Interviewer: The target is a YchJ-like middle NTF2-like domain-containing protein from Pseudoalteromonas: MCHCGLPQPFADCCGRFVSRAIDAPDAQSLMRSRYSAFCEQAIDYLCFTCSEKALEQNPREEVAEFAQAAHFVRLHIMDYEPGDALAYVEFKAFYIIADTLHCIHERSQFIQQHHQWKYDSGQLFEAADVKLRRNDPCPCLSGNKFKKCCMS

The starting design is a 79-residue minibinder: QFKKILDMFKFSNYGGKRSPEQKLKVLMQIYLQRLQKQEEKEGDDEEVKEKIKKLRKLIDRYSKGEINYDEAYSGALKI

Co-folded model of the target and the binder:
Amino acid sequence: MCHCGLPQPFADCCGRFVSRAIDAPDAQSLMRSRYSAFCEQAIDYLCFTCSEKALEQNPREEVAEFAQAAHFVRLHIMDYEPGDALAYVEFKAFYIIADTLHCIHERSQFIQQHHQWKYDSGQLFEAADVKLRRNDPCPCLSGNKFKKCCMS
Amino acid sequence: QFKKILDMFKFSNYGGKRSPEQKLKVLMQIYLQRLQKQEEKEGDDEEVKEKIKKLRKLIDRYSKGEINYDEAYSGALKI
Repeated sequence: MCHCGLPQPFADCCGRFVSRAIDAPDAQSLMRSRYSAFCEQAIDYLCFTCSEKALEQNPREEVAEFAQAAHFVRLHIMDYEPGDALAYVEFKAFYIIADTLHCIHERSQFIQQHHQWKYDSGQLFEAADVKLRRNDPCPCLSGNKFKKCCMS
Repeated sequence: QFKKILDMFKFSNYGGKRSPEQKLKVLMQIYLQRLQKQEEKEGDDEEVKEKIKKLRKLIDRYSKGEINYDEAYSGALKI
């Protein structure tokens, strides 16, 4: 299973895009591949897939430090609005830092630059943080307890 | 140190622009994680253990609305 939640192995799914063997064909695929790139700490890919505006708000060094600190556990695509030059993807991405599960709930705008999809900006929605306890079900939905799964 | 974390994440939003309040919550958790990793490496360092205890309490009070942004920010800098 790929990091993005699709049933194919990473190498046959987002790995194709993260390696830059082929371009993501649409904004949803780009969004999924950027999530997987955070999981893989593929910082060059994250920068490559940003518009100039998005790079100003997400400098390489700071993206790398965040990707190292955050343990991403789940992606949920909530809505997809396709388009030729402009598209939107609304998602929830869940990650753990220390004892807390965080949720990025964002409606992201994607644009094409030189026939490649790029992340451009996003509208954040409020999302509650959840304190994780050792014996809670793991938020990755593996069926294991947190202490025996993503806590380690 | 928390100030170093603030400087590292001056512009980082990982998507849409975050308010200072949203950012502070995440940055305090990153600081807690770094302290926890330091405790694992160094073992019985009582100074690190005390910092973790203070920071957990600060995070809890901020999340409950018992202290405001300025109080949480200043408190984290002192830890």

Where do they meet?

Designer: A binder loop runs past the target's helical E62 and F66 toward strand residues E106 and Y119. The binder's second helix lies against target A69, I97 and A98. All structures and effects here are computational predictions, with no experiment to confirm them.

Interviewer: The opening round pairs I30V with R34K. On that second helix, I30 rests against target A69 and I97, and R34 forms a salt bridge with target E65. What happens?

Designer: The pair is predicted to diminish binding sharply, leaving no reliable pose, so the starting design stays. Valine is smaller and lysine has a different reach, but neither can be singled out.

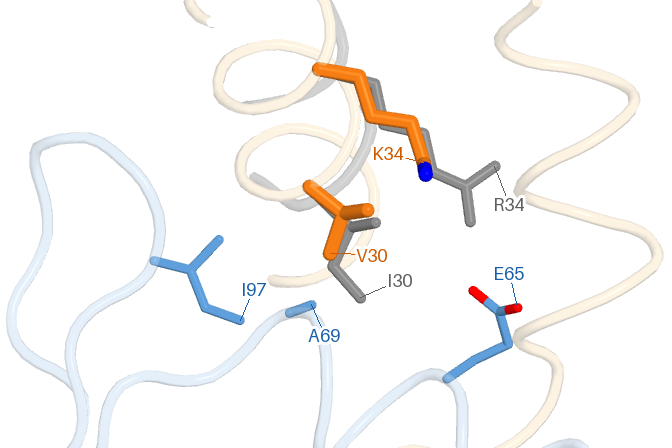
I30V and R34K near target E65, A69 and I97, with old side chains gray, new ones orange and target residues blue. In every panel, a dashed line is a polar contact in that particular model; only those that persist from model to model count as bonds in the text.

Interviewer: What about M8R? The methionine, in the binder's first helix, lies against target E65.

Designer: Affinity is expected to fall steeply, and the substitution is dropped. Arginine beside glutamate looks attractive on paper, but no trustworthy pose emerges to explain the result.

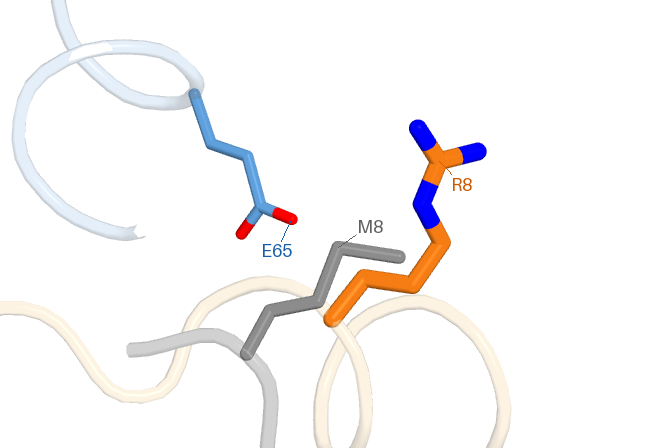
M8R beside target E65.

Interviewer: Next come N13L and Y14F in the loop. N13 hydrogen bonds to target Q57, while Y14 touches F66 and bonds to N58 through its backbone.

Designer: Together they are predicted to boost binding, and this becomes the best design so far. L13 settles against target F66, and F14 nestles among F38, F66, F91 and I104, though binder S12 stops packing against E62. That hydrophobic patch probably prefers nonpolar partners, since burying an unpaired polar group is costly. The two substitutions share the credit.

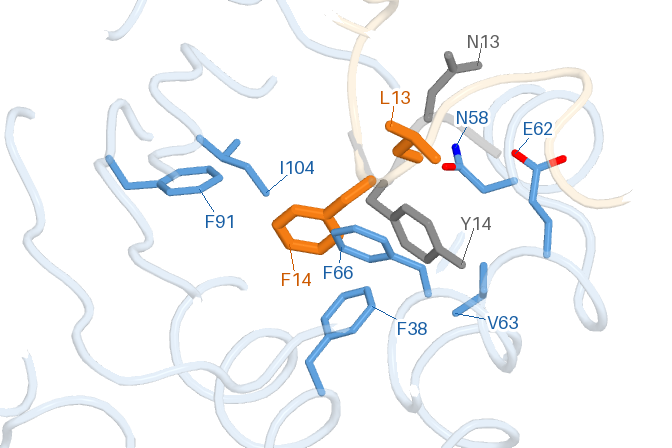
N13L and Y14F with target F38, N58, F66, F91 and I104.

Interviewer: On that design, how do I30Y and Q33L fare? I30 contacts target A69 and I97. Q33 lies against I97 and A98 and hydrogen bonds to the backbones of A69 and A98.

Designer: They are predicted to be strongly deleterious and are discarded, with no dependable pose. Tyrosine may be too bulky, and leucine cannot make glutamine's hydrogen bonds. Either could be responsible.

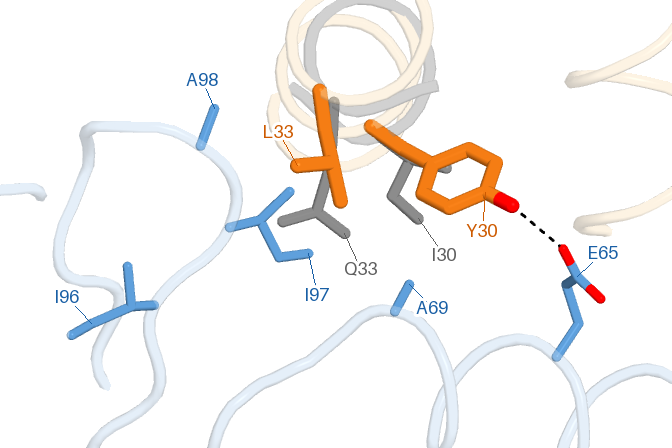
I30Y and Q33L near target A69, I97 and A98.

Interviewer: Back in the loop there is F11L. The ring touches target P59 and E62, and the backbone bonds to E62.

Designer: This is expected to reduce affinity, so F11 stays. Leucine keeps the backbone bond and touches Q57 and P59. Further along, binder G15 switches its backbone bond from target N58 to Y119, and F14 gains contact with F72. The cost may lie in that rearrangement of the loop.

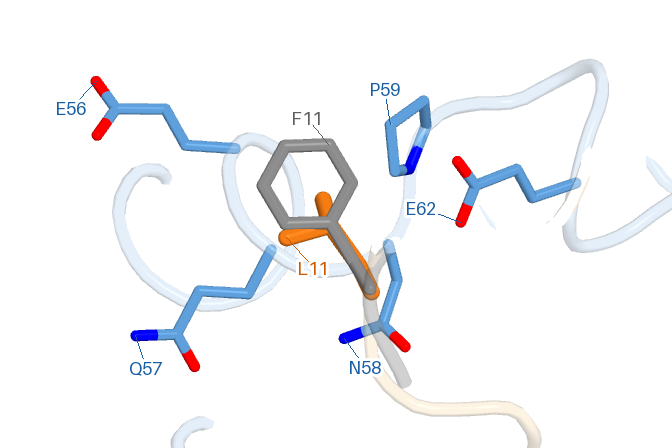
F11L with target Q57, P59 and E62.

Interviewer: And Q29N, on the second helix? Glutamine leans on target I97, T100 and H102, with a hydrogen bond to T100.

Designer: It is predicted to be beneficial and joins the best design so far. Asparagine still touches I97 and now hydrogen bonds to both T100 and H102. The shorter side chain seems to place its amide within reach of both partners. Binder R56 also loses a close approach to the like-charged target K131, which may help.

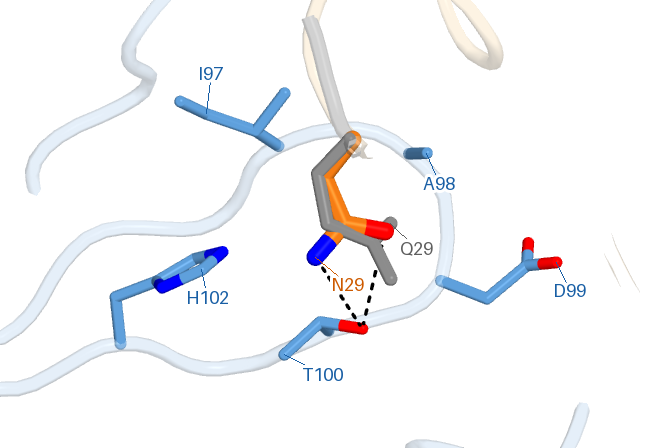
Q29N with target I97, T100 and H102.

Interviewer: The next round is M8F, again replacing the methionine against target E65.

Designer: The prediction is neutral, and M8 is kept. Phenylalanine spreads over target E61, E62 and E65, but a ring probably gains little from such an acidic surface. Both uncharged side chains are tolerated here, unlike arginine.

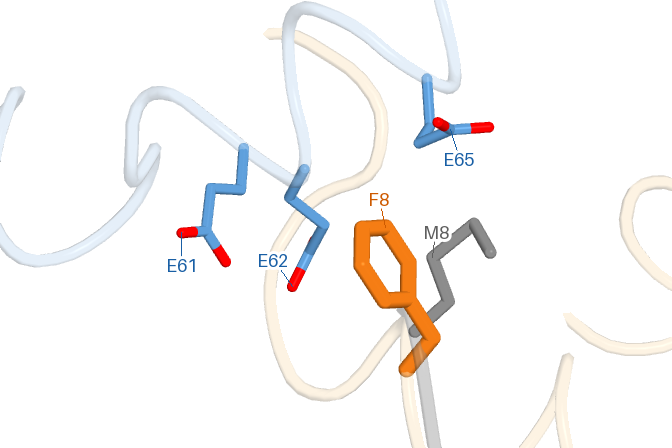
M8F against target E61, E62 and E65.

Interviewer: What does V26L do? This valine on the second helix sits against target H102.

Designer: Binding is predicted to diminish, so valine remains. Leucine contacts target Y95 instead, and binder R18 gains a hydrogen bond to Y95. Two other bonds disappear, from binder N29 to H102 and from binder G16 to Y119. The longer side chain probably nudges its neighbors out of position.

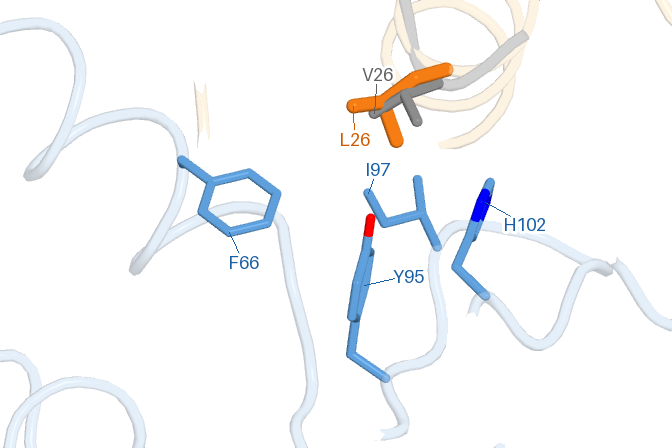
V26L near target Y95 and H102.

Interviewer: Then Q33N. The glutamine bonds to the target backbone at A69 and A98 and contacts I97 and A98.

Designer: A large drop in affinity is expected, and Q33 stays. Asparagine retains only a contact with A98, losing both hydrogen bonds. It is apparently too short to bridge the two stretches of backbone. The same shortening suits position 29, so each amide seems to need its own reach.

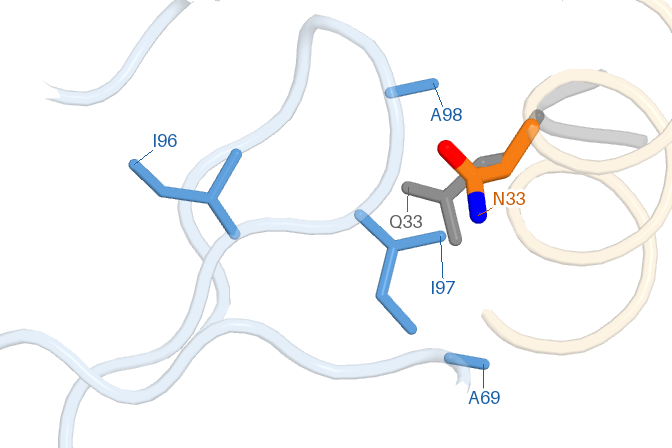
Q33N with target A69, I97 and A98.

Interviewer: How about I30T, at the isoleucine lying on target A69 and I97?

Designer: That is predicted to be highly deleterious and is set aside. Threonine hardly reaches either residue. The binder's loop also loosens: F11 leaves target P59, S12 loses its backbone bond with Q57, and F14 leaves F66. Isoleucine's nonpolar bulk likely seats the helix and helps hold the loop in place.

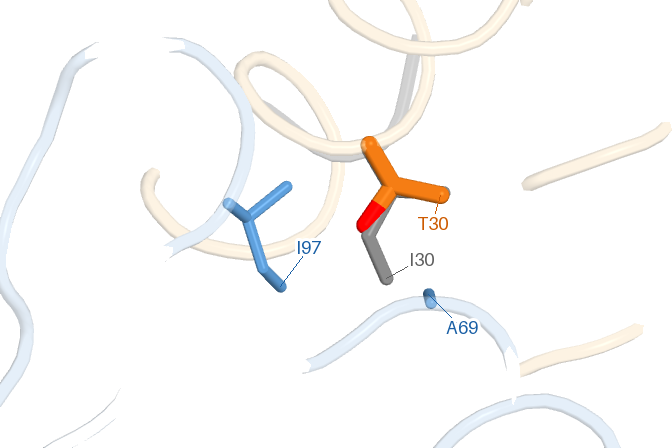
I30T beside target A69 and I97.

Interviewer: This round combines F11W and G15I. F11 contacts target P59 and E62, with a backbone bond to E62, and G15's backbone bonds to N58.

Designer: The combination is expected to reduce affinity greatly, so neither is kept. W11 holds on to E62 but not P59, while I15 contacts I104, E106 and Y119 and bonds to Y119 through its backbone. Binder L13 loses F66, and G16 loses its bond to Y119. The added bulk may distort the loop, though the blame cannot be divided.

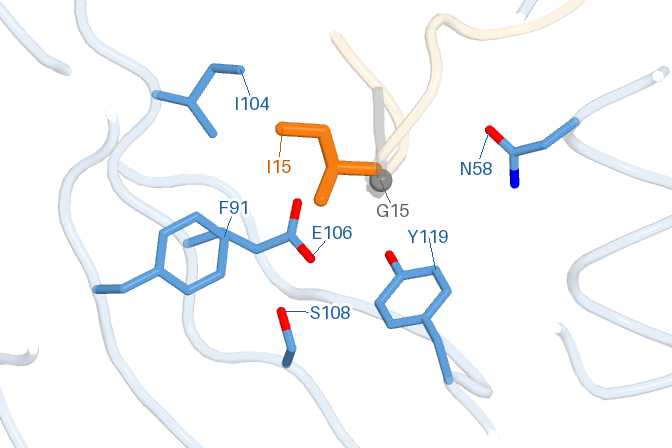
G15I with target N58, I104, E106 and Y119.

Interviewer: What of F14I with R18Q? In the loop, F14 sits among target F38, F66, F91 and I104, and R18 rests on L124.

Designer: Predicted binding is essentially unchanged, and the best design so far stands. Isoleucine keeps F38, F66 and I104 but loses F91, and glutamine only grazes L124. Unless the effects cancel, this suggests that position 14 needs a hydrophobic side chain more than a ring specifically.

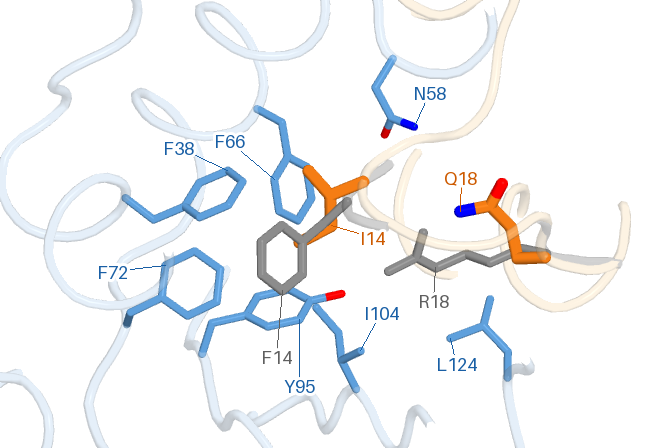
F14I and R18Q with target F38, F66, I104 and L124.

Interviewer: Now G15K and Q22M. G15 has its backbone bond to target N58, and Q22, on the second helix, only brushes target F125 and E126.

Designer: They are predicted to diminish binding and are not carried forward. K15 makes only slight contact with L124, as M22 does with E126. Binder G16 loses its backbone bonds to both E106 and Y119. A side chain at 15 may disturb the loop, but neither round that changes this glycine changes it alone.

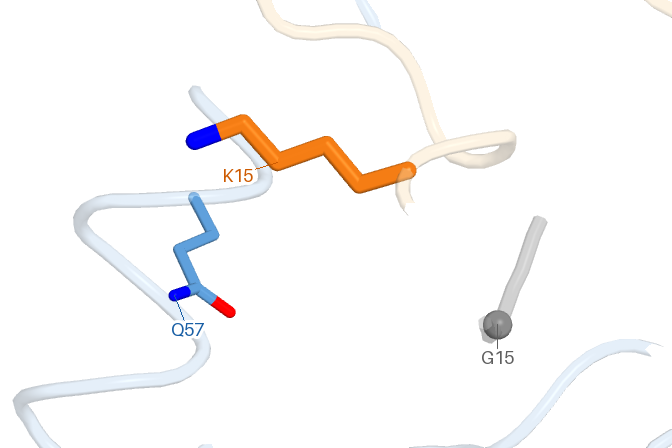
G15K near target Q57, with the old binder overlaid on the new pose.

Interviewer: And F11G, which removes the ring lying on target P59 and E62?

Designer: No real change in affinity is expected, and F11 is retained. Glycine keeps the backbone bond to E62, while binder Q33 trades its bond to A98 for packing against A69. The ring therefore looks dispensable. Leucine keeps the same backbone bond yet fares worse, perhaps because it shifts the loop.

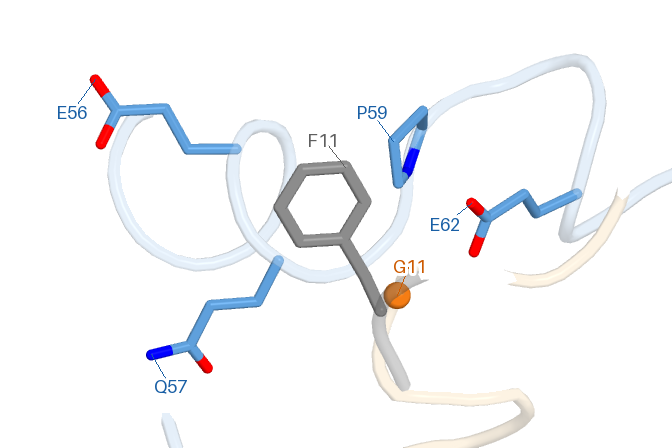
F11G near target P59 and E62.

Interviewer: What happens with G16A? This loop glycine bonds through its backbone to target E106 and Y119.

Designer: Alanine is expected to enhance affinity, giving a new best design so far. It keeps the Y119 bond, gives up the one to E106, and packs against E106, G122 and L124. Binder S12 also gains a hydrogen bond to the backbone of target Q57. The methyl group probably fills a small hollow and may steady the loop.

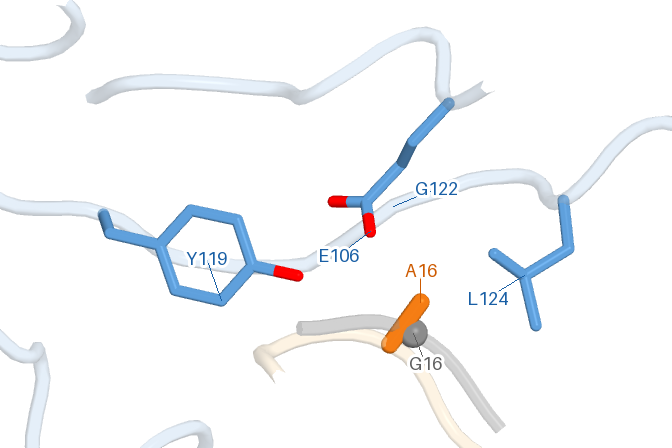
G16A with target E106, Y119, G122 and L124.

Interviewer: Then A16I, at the alanine that now touches target E106, G122 and L124 and bonds to Y119.

Designer: The substitution is predicted to be deleterious, so alanine stays. Isoleucine touches the same three residues but loses the Y119 bond, which passes to binder G15. Binder S12 exchanges its backbone pairing with Q57 for bonds to N58 and E62. The hollow seems to accept a methyl, while this larger group displaces the loop.

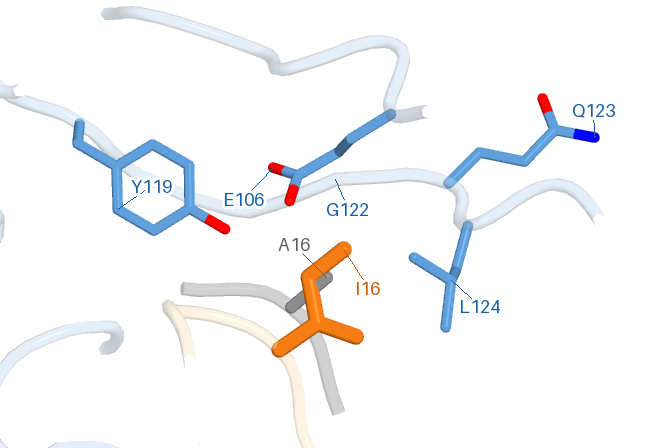
A16I with target E106, Y119, G122 and L124.

Interviewer: Which design comes out best overall?

Designer: The one carrying N13L, Y14F, G16A and Q29N. It is predicted to bind far better than the start, with a confidently modelled interface: QFKKILDMFKFSLFGAKRSPEQKLKVLMNIYLQRLQKQEEKEGDDEEVKEKIKKLRKLIDRYSKGEINYDEAYSGALKI

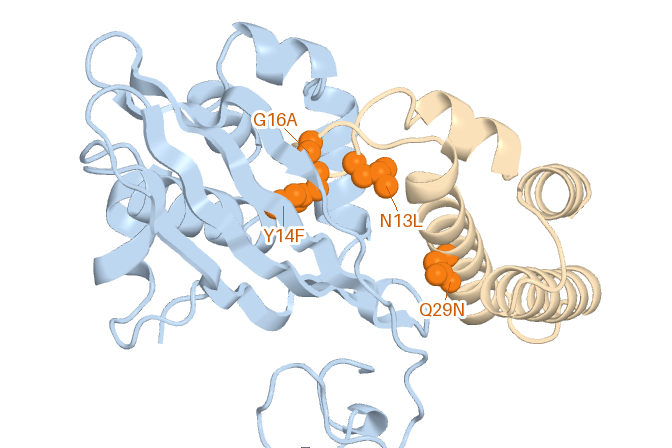
The final complex, with the target pale blue, the binder pale orange and the side chains that differ from the start as orange spheres.

Interviewer: So what does this target want from a binder?

Designer: In the loop, the predictions favor nonpolar side chains at 13 and 14, facing the target's patch around F38, F66 and I104. They favor alanine at 16 and, less certainly, glycine at 15, with backbone bonds to target N58, E62 and Y119 intact. Position 11 can do without its ring.

On the second helix, they favor valine at 26, asparagine at 29 for target T100 and H102, isoleucine at 30 against A69 and I97, and glutamine at 33 to reach the target backbone. Salt bridges from binder K25, R34 and R56 to target D129, E65 and D99 are present, though none is tested alone.

The predictions argue against arginine at 8, leucine at 11 or 26, extra bulk at 16, a small polar residue at 30 and a shorter amide at 33.